Client: The target is a DUF6894 domain-containing protein from Sphingomonadales: MPRYYFNVCCDRFEATDVVGEYCRDRTAAHQEALRAARAIVRKQLSAEELPQRGWIEVEDERHRTILRVPLRSVAY
The starting binder is an antibody Fv, HC and LC each numbered sequentially from 1: VH: EVKLVESGGGLVKPGGSLKLSCAASGFIFGFFRMSWVRQTPEKRLEWVVSISVTWKTNYLDSVKGRFTVSRDNARNILYLQMTSLRSEDTAMYFCARPRGRSRRSKNYSDVWGAGTSVTVSS VL: DVLMTQTPLSLPVSLGDQASISCRSSQTLLHGGGNNRLDWFLQKPGQSPKLLIYKASNRDSGVPDRFSGSGSGTDFTLKISRVEAEDLGVYYCFQYYKMTRTFGGGTKLEIK

Predicted complex (target, then binder):
């Protein structure tokens, strides 16, 4: 099962995922990134700050960025 | 200033329960995986559990079914509910945040609390 | 799971000496993309553990140049070129190649 890394990023910093998670494939990793984005938007920061400033970067096992999910894309 | 402060440790009999708390400040708590790490009296370190930003968890095998990690991102608190405690659970319990990276400056170092002591004894 | 073996268990030194600590894993820690999932932590007396070296050879922010990490696969070494009093404590290697992450048993660096 492939391992993917889910970095939480904004203009000023990146919370690097040094642990990663096993996902069946790229489609599953995309769904996990959406879940992470929704959890952050709904439970962590005000909507005024998050939708403008952040995204999830998904990396494959070689640490190549394969997906980006803007936090603003899941705000509703 | 980035800070983690653990609480809730104590002396408990085998089979007992404790709930540990870790208060976080100085960083965006919901952006990070968080972990509990324990240090035994013999100074052995054990990674007890981690919890992701989506509440996905990975437990040390010996604590599965007895320990439950949770997080309250609105209050910036990490919890560890411990039940069915055994003598081998005696340790200093640390709350830990992994390193991060700044796009404008140096890397953010890992952060550990000072720990809270748990003693399981008859 | 991955067994991490550190040697020596205790390392008495004089200030200014070179110190060398070994860590061996029961399986390769070399990940695709060419990096090793091996970190080193230092726990100074009375303190919590703190990251020292990540990915086998990268010093964390603020770590002096006298610390260097090397090795790959299953064999890793931490060297301190000139030991200072602030370097005393217990050094742990740590693998995160598997989701079941494990620490080595620790090496206590102490003054003779």
């Amino acid at each position: 099962m492939p391992r993917y890394y889910f970095n939480v990023c904004c203009d000023r910093f990146e919370a690097t995922d040094v642990v990663g998670e096993y996902c069946r494939d790229r489609t599953a990793a995309h769904q996990e990134a959406l879940r992470a984005a929704r959890a952050i938007v709904r439970k962590q920061l005000s909507a005024e700050e998050l939708p403008q400033r952040g995204w999830i970067e998904v990396e494959d096992e070689r640490h190549r960025t394969i997906l980006r999910v803007p936090l603003r894309s899941v705000a509703y | 200033e980035v800070k983690l402060v653990e609480s809730g440790g104590g002396l408990v009999k085998p089979g007992g329960s404790l709930k540990l708390s870790c208060a976080a400040s100085g960083f965006i708590f919901g952006f990070f995986r968080m972990s509990w790490v324990r240090q035994t009296p013999e100074k052995r370190l054990e990674w007890v559990v981690s919890i992701s930003v989506t509440w996905k968890t990975n437990y040390l095998d010996s604590v599965k079914g007895r320990f439950t990690v949770s997080r309250d991102n609105a209050r910036n608190i990490l919890y560890l509910q411990m039940t069915s405690l055994r003598s081998e659970d005696t340790a200093m319990y640390f709350c830990a945040r992994p390193r991060g990276r700044s796009r404008r400056s140096k890397n953010y170092s890992d952060v550990w609390g000072a720990g809270t002591s748990v003693t399981v004894s008859s | 799971d991955v067994l991490m073996t550190q040697t020596p268990l205790s390392l008495p030194v004089s200030l200014g000496d070179q110190a060398s600590i070994s860590c061996r894993s029961s399986q390769t820690l070399l990940h695709g993309g060419g990096n090793n999932r091996l970190d080193w932590f230092l726990q100074k007396p009375g303190q919590s553990p703190k990251l020292l070296i990540y990915k086998a050879s990268n010093r964390d922010s603020g770590v002096p140049d006298r610390f260097s990490g090397s090795g790959s696969g299953t064999d890793f070494t931490l060297k301190i070129s000139r030991v200072e009093a602030e370097d005393l404590g217990v050094y742990y290697c740590f693998q995160y190649y598997k989701m079941t992450r494990t620490f080595g048993g620790g090496t206590k660096l102490e003054i003779k």
Every structure and effect here comes from computer prediction, and no experiment has confirmed any of it.

Client: The first step pairs HC F31L with HC R99P. F31 sits in CDR-H1 against the target's V8, F13, I40, L45 and L50, while R99 in CDR-H3 only grazes T16 and V18. How does the pair change binding?

Consultant: It is predicted to erode binding, so the starting design remains the current lead. The model doesn't settle on a placement for either new residue, so the contacts offer no reason, and the two substitutions share the result.

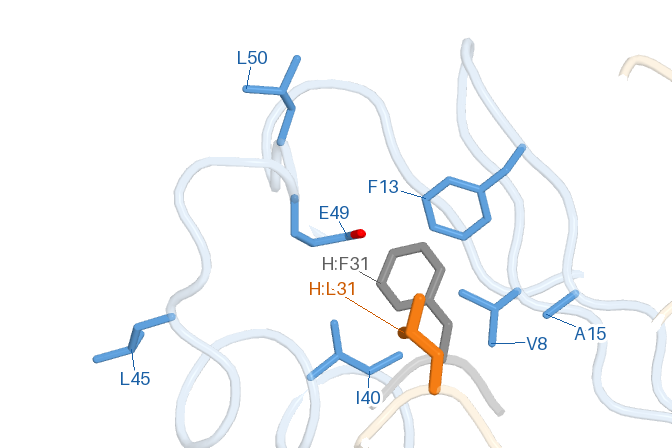
HC F31L, with the old side chain in gray, the new one in orange and target residues including V8, F13, I40 and L45 in blue. Dashes in these pictures mark polar contacts in a single prediction; some don't hold up in repeat predictions, and the text doesn't count them.

Client: The next step is HC F32S with HC R103Y. F32 in CDR-H1 rests on the target's A15, and R103 in CDR-H3 forms salt bridges with its E14 and E57. If the current lead acquires both, which way does binding move?

Consultant: Downward, most likely, and by a large margin. The lead is unchanged. Neither new residue has a reliable predicted position. A likely factor is charge: tyrosine cannot replace arginine's salt bridges to two acidic residues. Serine also gives up a large aromatic surface, and the pair doesn't separate the two losses.

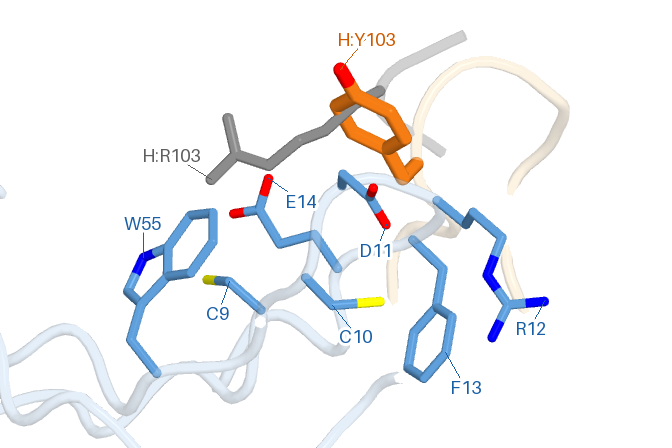
HC R103Y near the target's E14 and W55.

Client: Now HC K56R with LC G33A. K56 in CDR-H2 pairs with the target's E21 and E32, and G33 in CDR-L1 just brushes R62. Beneficial, detrimental or neutral?

Consultant: Beneficial, by prediction, and the pair is carried into the current lead. R56 keeps the salt bridge with the target's E32, still lies against E21, and adds a hydrogen bond to the backbone of Y22. Arginine probably suits this acidic patch because it keeps the positive charge and offers more hydrogen bonding. A33 makes no steady contact, though its share isn't isolated.

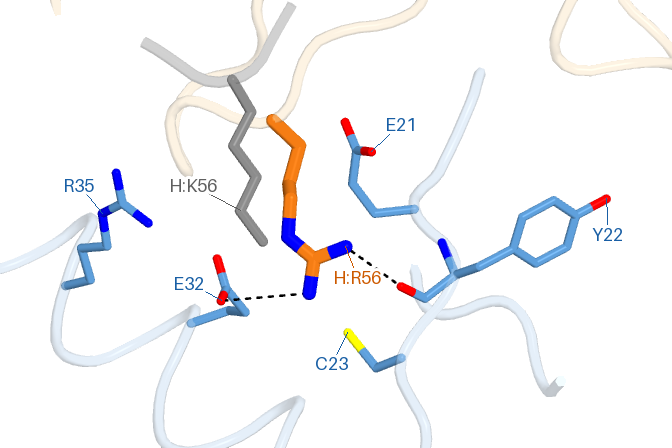
HC K56R near the target's E21, Y22 and E32.

Client: This step joins HC F32L and HC R104K. In the current lead F32 touches the target's F13 and A15, while R104 in CDR-H3 has no steady contact. Does the pair raise, lower or preserve binding?

Consultant: It lowers it, the model suggests, and the lead stays. K104 gains hydrogen bonds to the backbone of the target's C10 and D11, yet the pair still ranks worse. L32 keeps A15 but loses F13, perhaps because leucine is smaller and not aromatic.

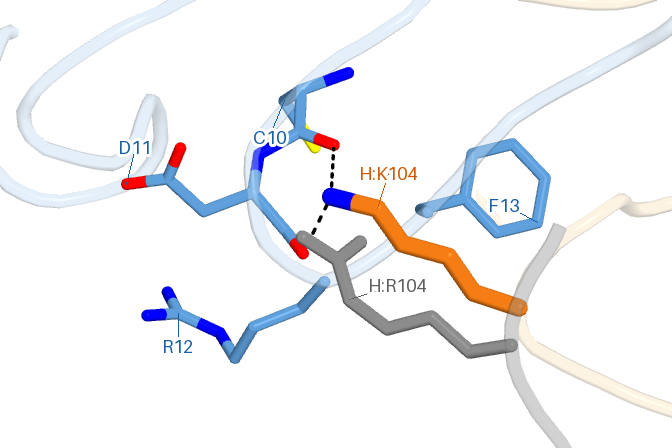
HC R104K near the target's C10 and D11.

Client: Next, HC R99K with HC R104G. R99 grazes the target's V18, and R104 again has no steady contact. What happens to binding, briefly?

Consultant: It is expected to weaken, so the lead stands. K99 still only grazes V18 and G104 touches nothing steadily. Elsewhere, HC T54 regains a hydrogen bond to the target's E32, while HC S52 loses its contact with E21. These changes don't explain the drop.

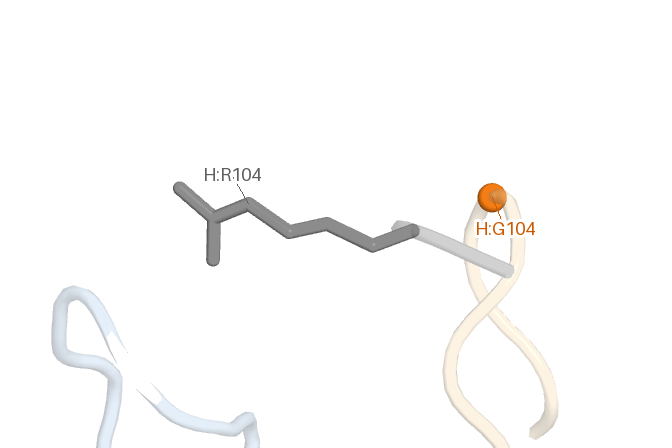
HC R104G, with the old binder laid onto the new pose and no target residue close enough to be drawn.

Client: Consider HC R56P with LC K98S. R56 holds the target's E21, E32 and the backbone of Y22, and K98 in CDR-L3 brushes R3. Which direction would binding move?

Consultant: Downward, most likely, and steeply; the lead is kept. Neither P56 nor S98 has a steady target contact, and HC R33 also loses V19 and the backbone of G20. The likely reason is that proline has no charge to offer the target's E21 and E32, though K98S changes alongside it.

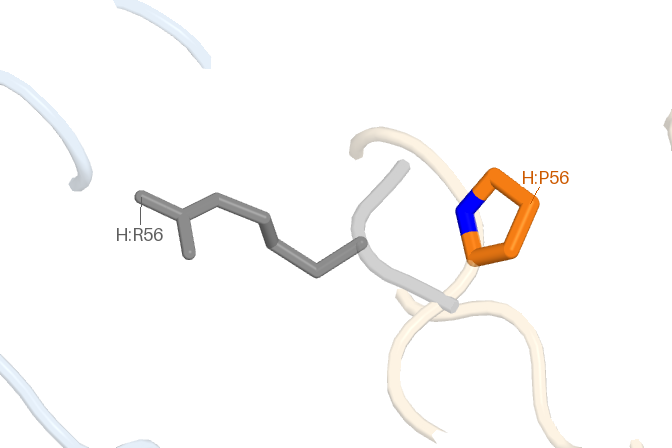
HC R56P, with the old binder laid onto the new pose and no target residue close enough to be drawn.

Client: Now both CDR-H1 phenylalanines change: HC F31M and HC F32L. F31 lies against the target's V8, F13 and I40, and F32 against F13 and A15. Which label fits?

Consultant: Detrimental, and strongly so in the predictions. The lead doesn't change. M31 keeps V8 and F13 but loses I40, while L32 only skims A15. The pair probably fills this greasy surface less well than two aromatic rings, but the step can't say which residue matters more.

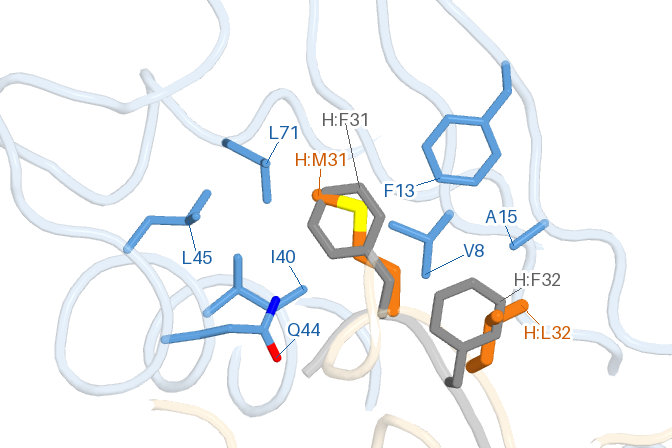
HC F31M and F32L near the target's V8, F13, A15 and I40.

Client: HC R101Y and HC S102R come together in CDR-H3. R101 has a salt bridge with the target's E14 and a backbone hydrogen bond to T16; S102 grazes R12 and E14. Is binding raised, lowered or preserved?

Consultant: Preserved, by prediction: the pair ranks about level, and the current lead is retained. Y101 loses the salt bridge but keeps the backbone hydrogen bond to the target's T16 and lies against that residue. R102 merely grazes E14. The retained T16 contact may help offset the lost charge pair.

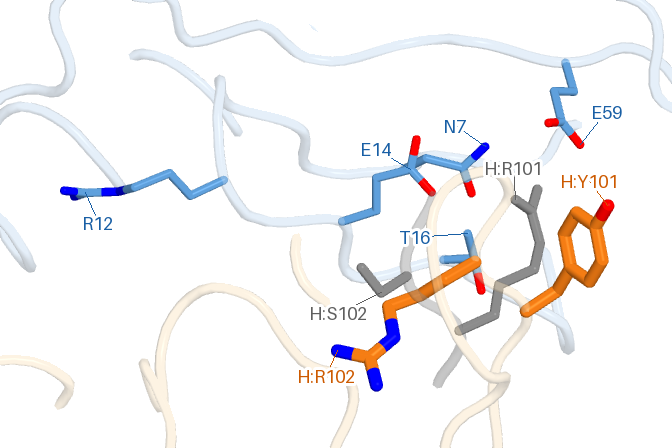
HC R101Y and S102R near the target's R12, E14 and T16.

Client: The next step is HC R101E with HC Y108V. R101 has the same contacts as before, and Y108 in CDR-H3 touches the target's F13 and A15 and hydrogen-bonds to the backbone of T16. How does binding change?

Consultant: It is predicted to decline, and the lead holds. E101 keeps its backbone link to the target's T16 but loses the salt bridge with E14. V108 now just skims E14. Valine is smaller and has no hydroxyl, which may explain the contacts lost at 108, but the pair shares the outcome.

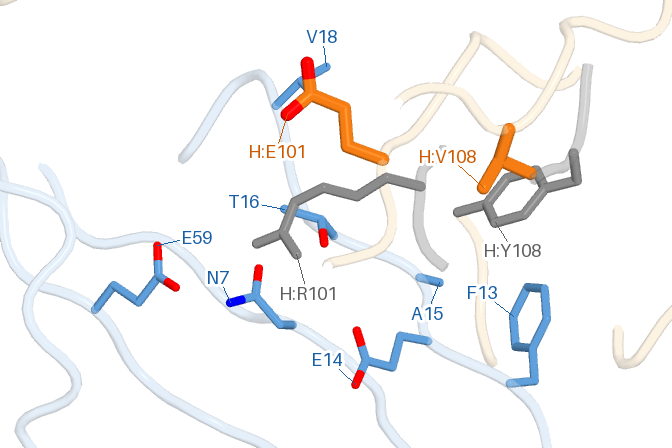
HC R101E and Y108V near the target's F13, E14, A15 and T16.

Client: In CDR-H2, HC T54R joins HC W55Y. T54 contacts the target's F6 and E32, and W55 brushes R35 and A39. Where would binding go if the current lead took both?

Consultant: Downward, most likely, and far. Neither substitution enters the lead. The model gives no dependable position for R54 or Y55, so the contacts can't explain the fall or divide it between them.

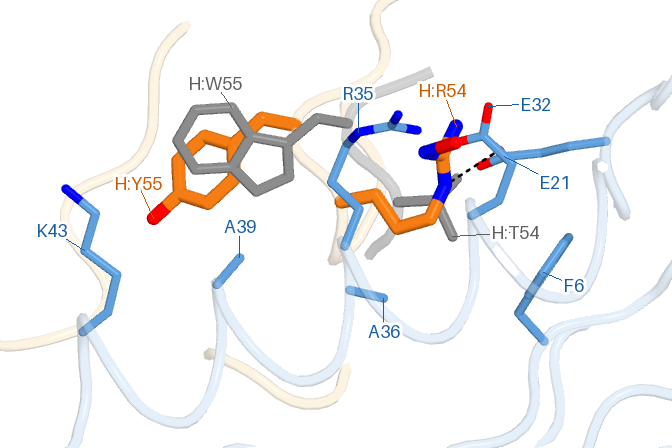
HC T54R and W55Y near the target's E32, R35, A36 and A39.

Client: Take HC V53I with LC Y97N. V53 in CDR-H2 rests on the target's V8, and Y97 in CDR-L3 makes a backbone hydrogen bond to R3. Beneficial, detrimental or neutral?

Consultant: Beneficial, the predictions say, and both substitutions join the current lead. I53 now meets the target's A36, and N97 keeps the backbone hydrogen bond to R3. HC T54 also gains a hydrogen bond to E32 and contacts with R35 and A36. Isoleucine's slightly larger nonpolar side chain may suit A36, but the gain belongs to the pair.

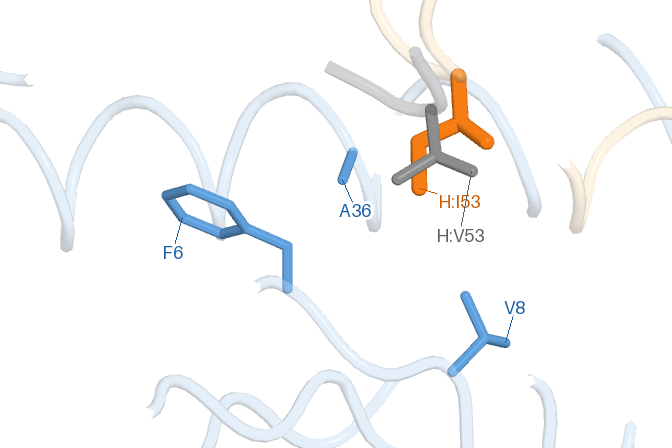
HC V53I near the target's V8 and A36.

Client: Now HC T54P with HC G100Y. T54 hydrogen-bonds to the target's E32 and also touches R35 and A36; G100 in CDR-H3 grazes T16. Does this raise, lower or preserve binding?

Consultant: It most likely lowers it, so the lead remains. P54 keeps only A36, while Y100 gains contact with the target's A15. Proline's side chain cannot hydrogen-bond to E32, a probable cost, although G100Y may contribute too.

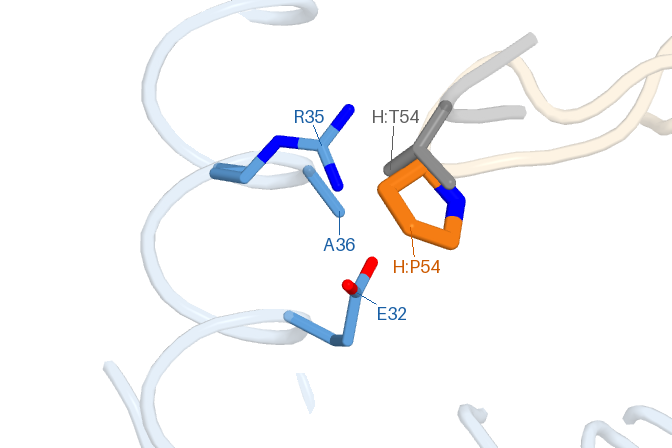
HC T54P near the target's E32, R35 and A36.

Client: Next come HC G30S and LC K98H. G30 in CDR-H1 has a backbone hydrogen bond to the target's Q44, and K98 brushes R3. What is the effect?

Consultant: Binding is predicted to stay about as it is, and the lead is not replaced. S30 only grazes I40 and Q44, and H98 still brushes R3. HC R103 gains a salt bridge with the target's E14, which may compensate for the lost hydrogen bond.

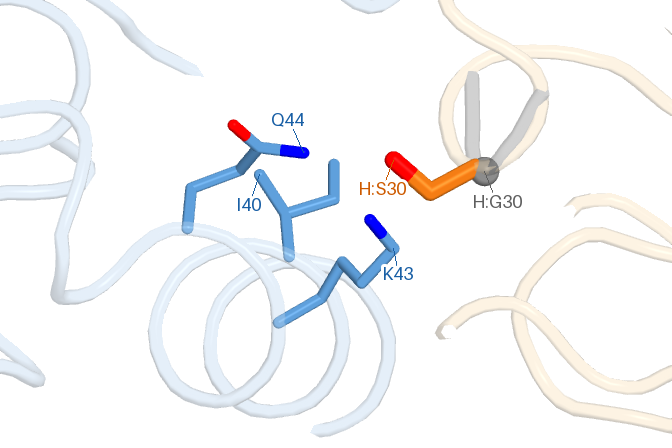
HC G30S near the target's I40, K43 and Q44.

Client: What if HC G30E comes with HC S52Y? G30 has that same backbone link to the target's Q44, and S52 in CDR-H2 grazes E21. Which way does binding go?

Consultant: Downward, most likely, leaving the lead in place. Yet E30 forms a salt bridge with the target's K43 and a hydrogen bond to Q44, and Y52 reaches F6 and E21. The added contacts don't account for the worse ranking.

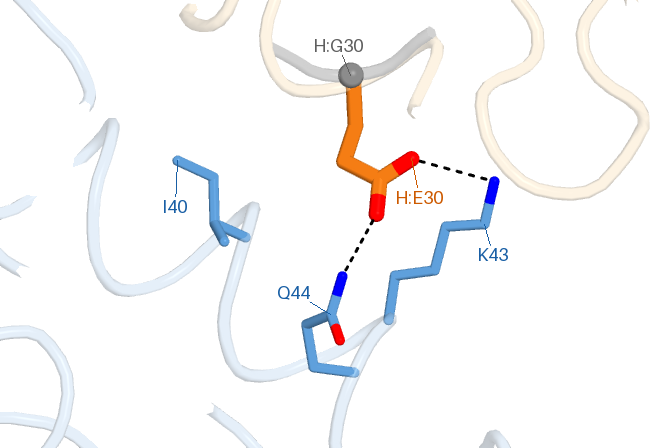
HC G30E near the target's I40, K43 and Q44.

Client: This step makes HC R33S and LC R101G. R33 in CDR-H1 pairs with the target's D17 and E21, touches V19 and hydrogen-bonds to the backbone of G20. LC R101 in CDR-L3 also rests on V19. Which label applies?

Consultant: Detrimental, by a wide predicted margin, and the lead is untouched. Neither S33 nor G101 keeps a steady target contact. Losing the positive charge opposite D17 and E21 is the likely main cost, though LC R101G is not tested separately.

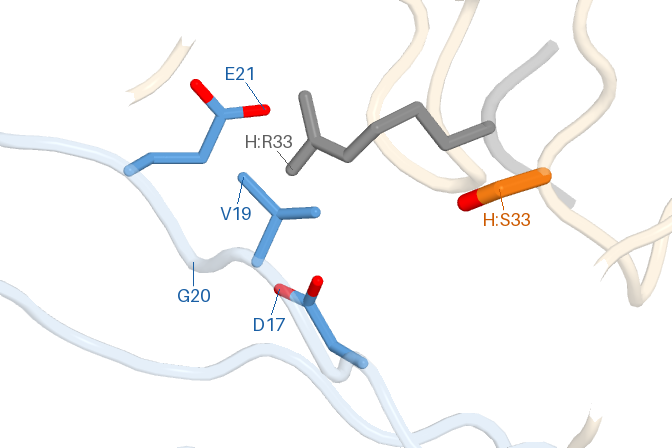
HC R33S near the target's D17, V19, G20 and E21.

Client: HC R101E returns, now with LC G32L. In the current lead R101 has only its backbone hydrogen bond to the target's T16, and G32 in CDR-L1 has no steady contact. Raise, lower or preserve?

Consultant: The pair is predicted to raise binding, and it enters the current lead. E101 keeps the backbone hydrogen bond to T16. L32 lies against the target's E61 and makes a backbone hydrogen bond to R62, though LC H31 loses E61. The new light-chain contacts are a plausible source of the gain, but the pair doesn't prove it.

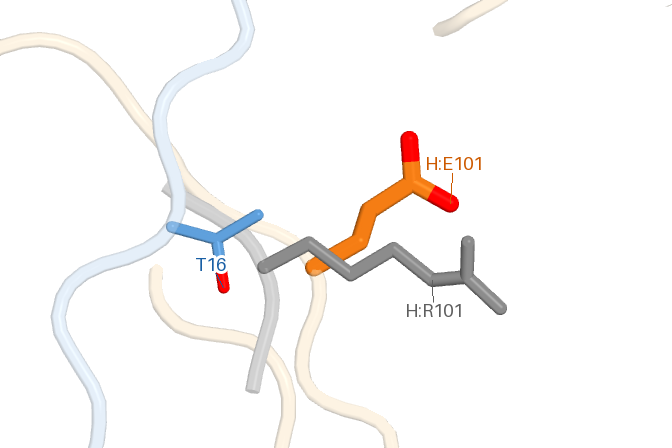
HC R101E near the target's T16.

Client: Then HC F31I with LC L32M. F31 touches the target's V8, F13 and I40; L32 has the E61 and R62 contacts just described. How does binding respond?

Consultant: It is expected to hold about level, so the lead stays. I31 keeps all three contacts and adds A15, while M32 touches E61 and R62 but loses the backbone hydrogen bond. Both substitutions exchange one nonpolar side chain for another, which may be why little changes.

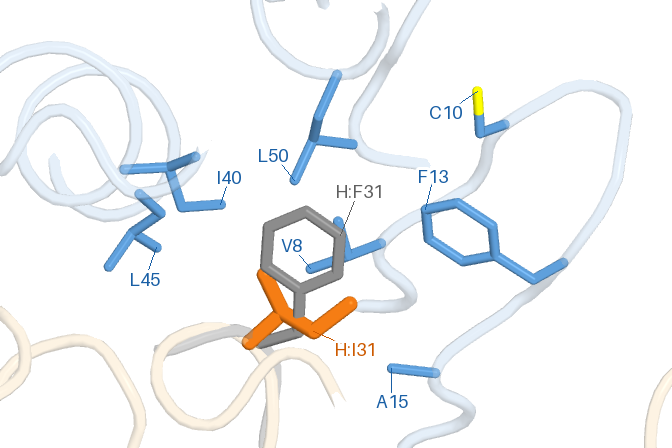
HC F31I near the target's V8, F13, A15 and I40.

Client: Which design stands at the end, and what does this target want from a binder?

Consultant: The best is the lead carrying HC K56R, V53I and R101E with LC G33A, G32L and Y97N. It is predicted to bind far better than the start: VH: EVKLVESGGGLVKPGGSLKLSCAASGFIFGFFRMSWVRQTPEKRLEWVVSISITWRTNYLDSVKGRFTVSRDNARNILYLQMTSLRSEDTAMYFCARPRGESRRSKNYSDVWGAGTSVTVSS VL: DVLMTQTPLSLPVSLGDQASISCRSSQTLLHLAGNNRLDWFLQKPGQSPKLLIYKASNRDSGVPDRFSGSGSGTDFTLKISRVEAEDLGVYYCFQYNKMTRTFGGGTKLEIK

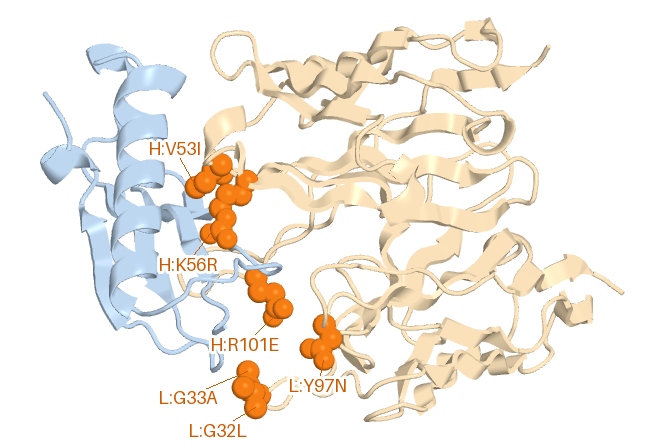
The whole final complex, with the target pale blue, the binder pale orange and the side chains that differ from the start as orange spheres.

Consultant: The predictions favor positive charge against the target's acidic residues. HC R33 faces D17 and E21, and HC R56 faces E21 and E32; steps that remove either charge rank far worse, each with a partner change. Arginine in CDR-H3 also suits E14 and E57: R103 pairs with them at the start, R104 in the final model. Lysine or glycine at 104 appears only in pairs that rank worse.

HC positions 31 and 32 favor nonpolar side chains against V8, F13, A15 and I40. Isoleucine seems tolerated at 31, whereas every pair that replaces F32 ranks worse. HC T54 is best kept for E32, since pairs with arginine or proline there lose ground. HC Y108 looks worth keeping for A15 and T16, and a nonpolar residue at HC 53 suits A36.

HC 101 is more forgiving: glutamate appears in both a worse pair and a better one, and its backbone link to T16 persists. On the light chain, a nonpolar residue at 32 looks useful beside E61 and R62. The predictions advise against giving up arginines that face acids, shrinking F32, or judging a substitution by contact gains alone, as HC G30E with S52Y shows.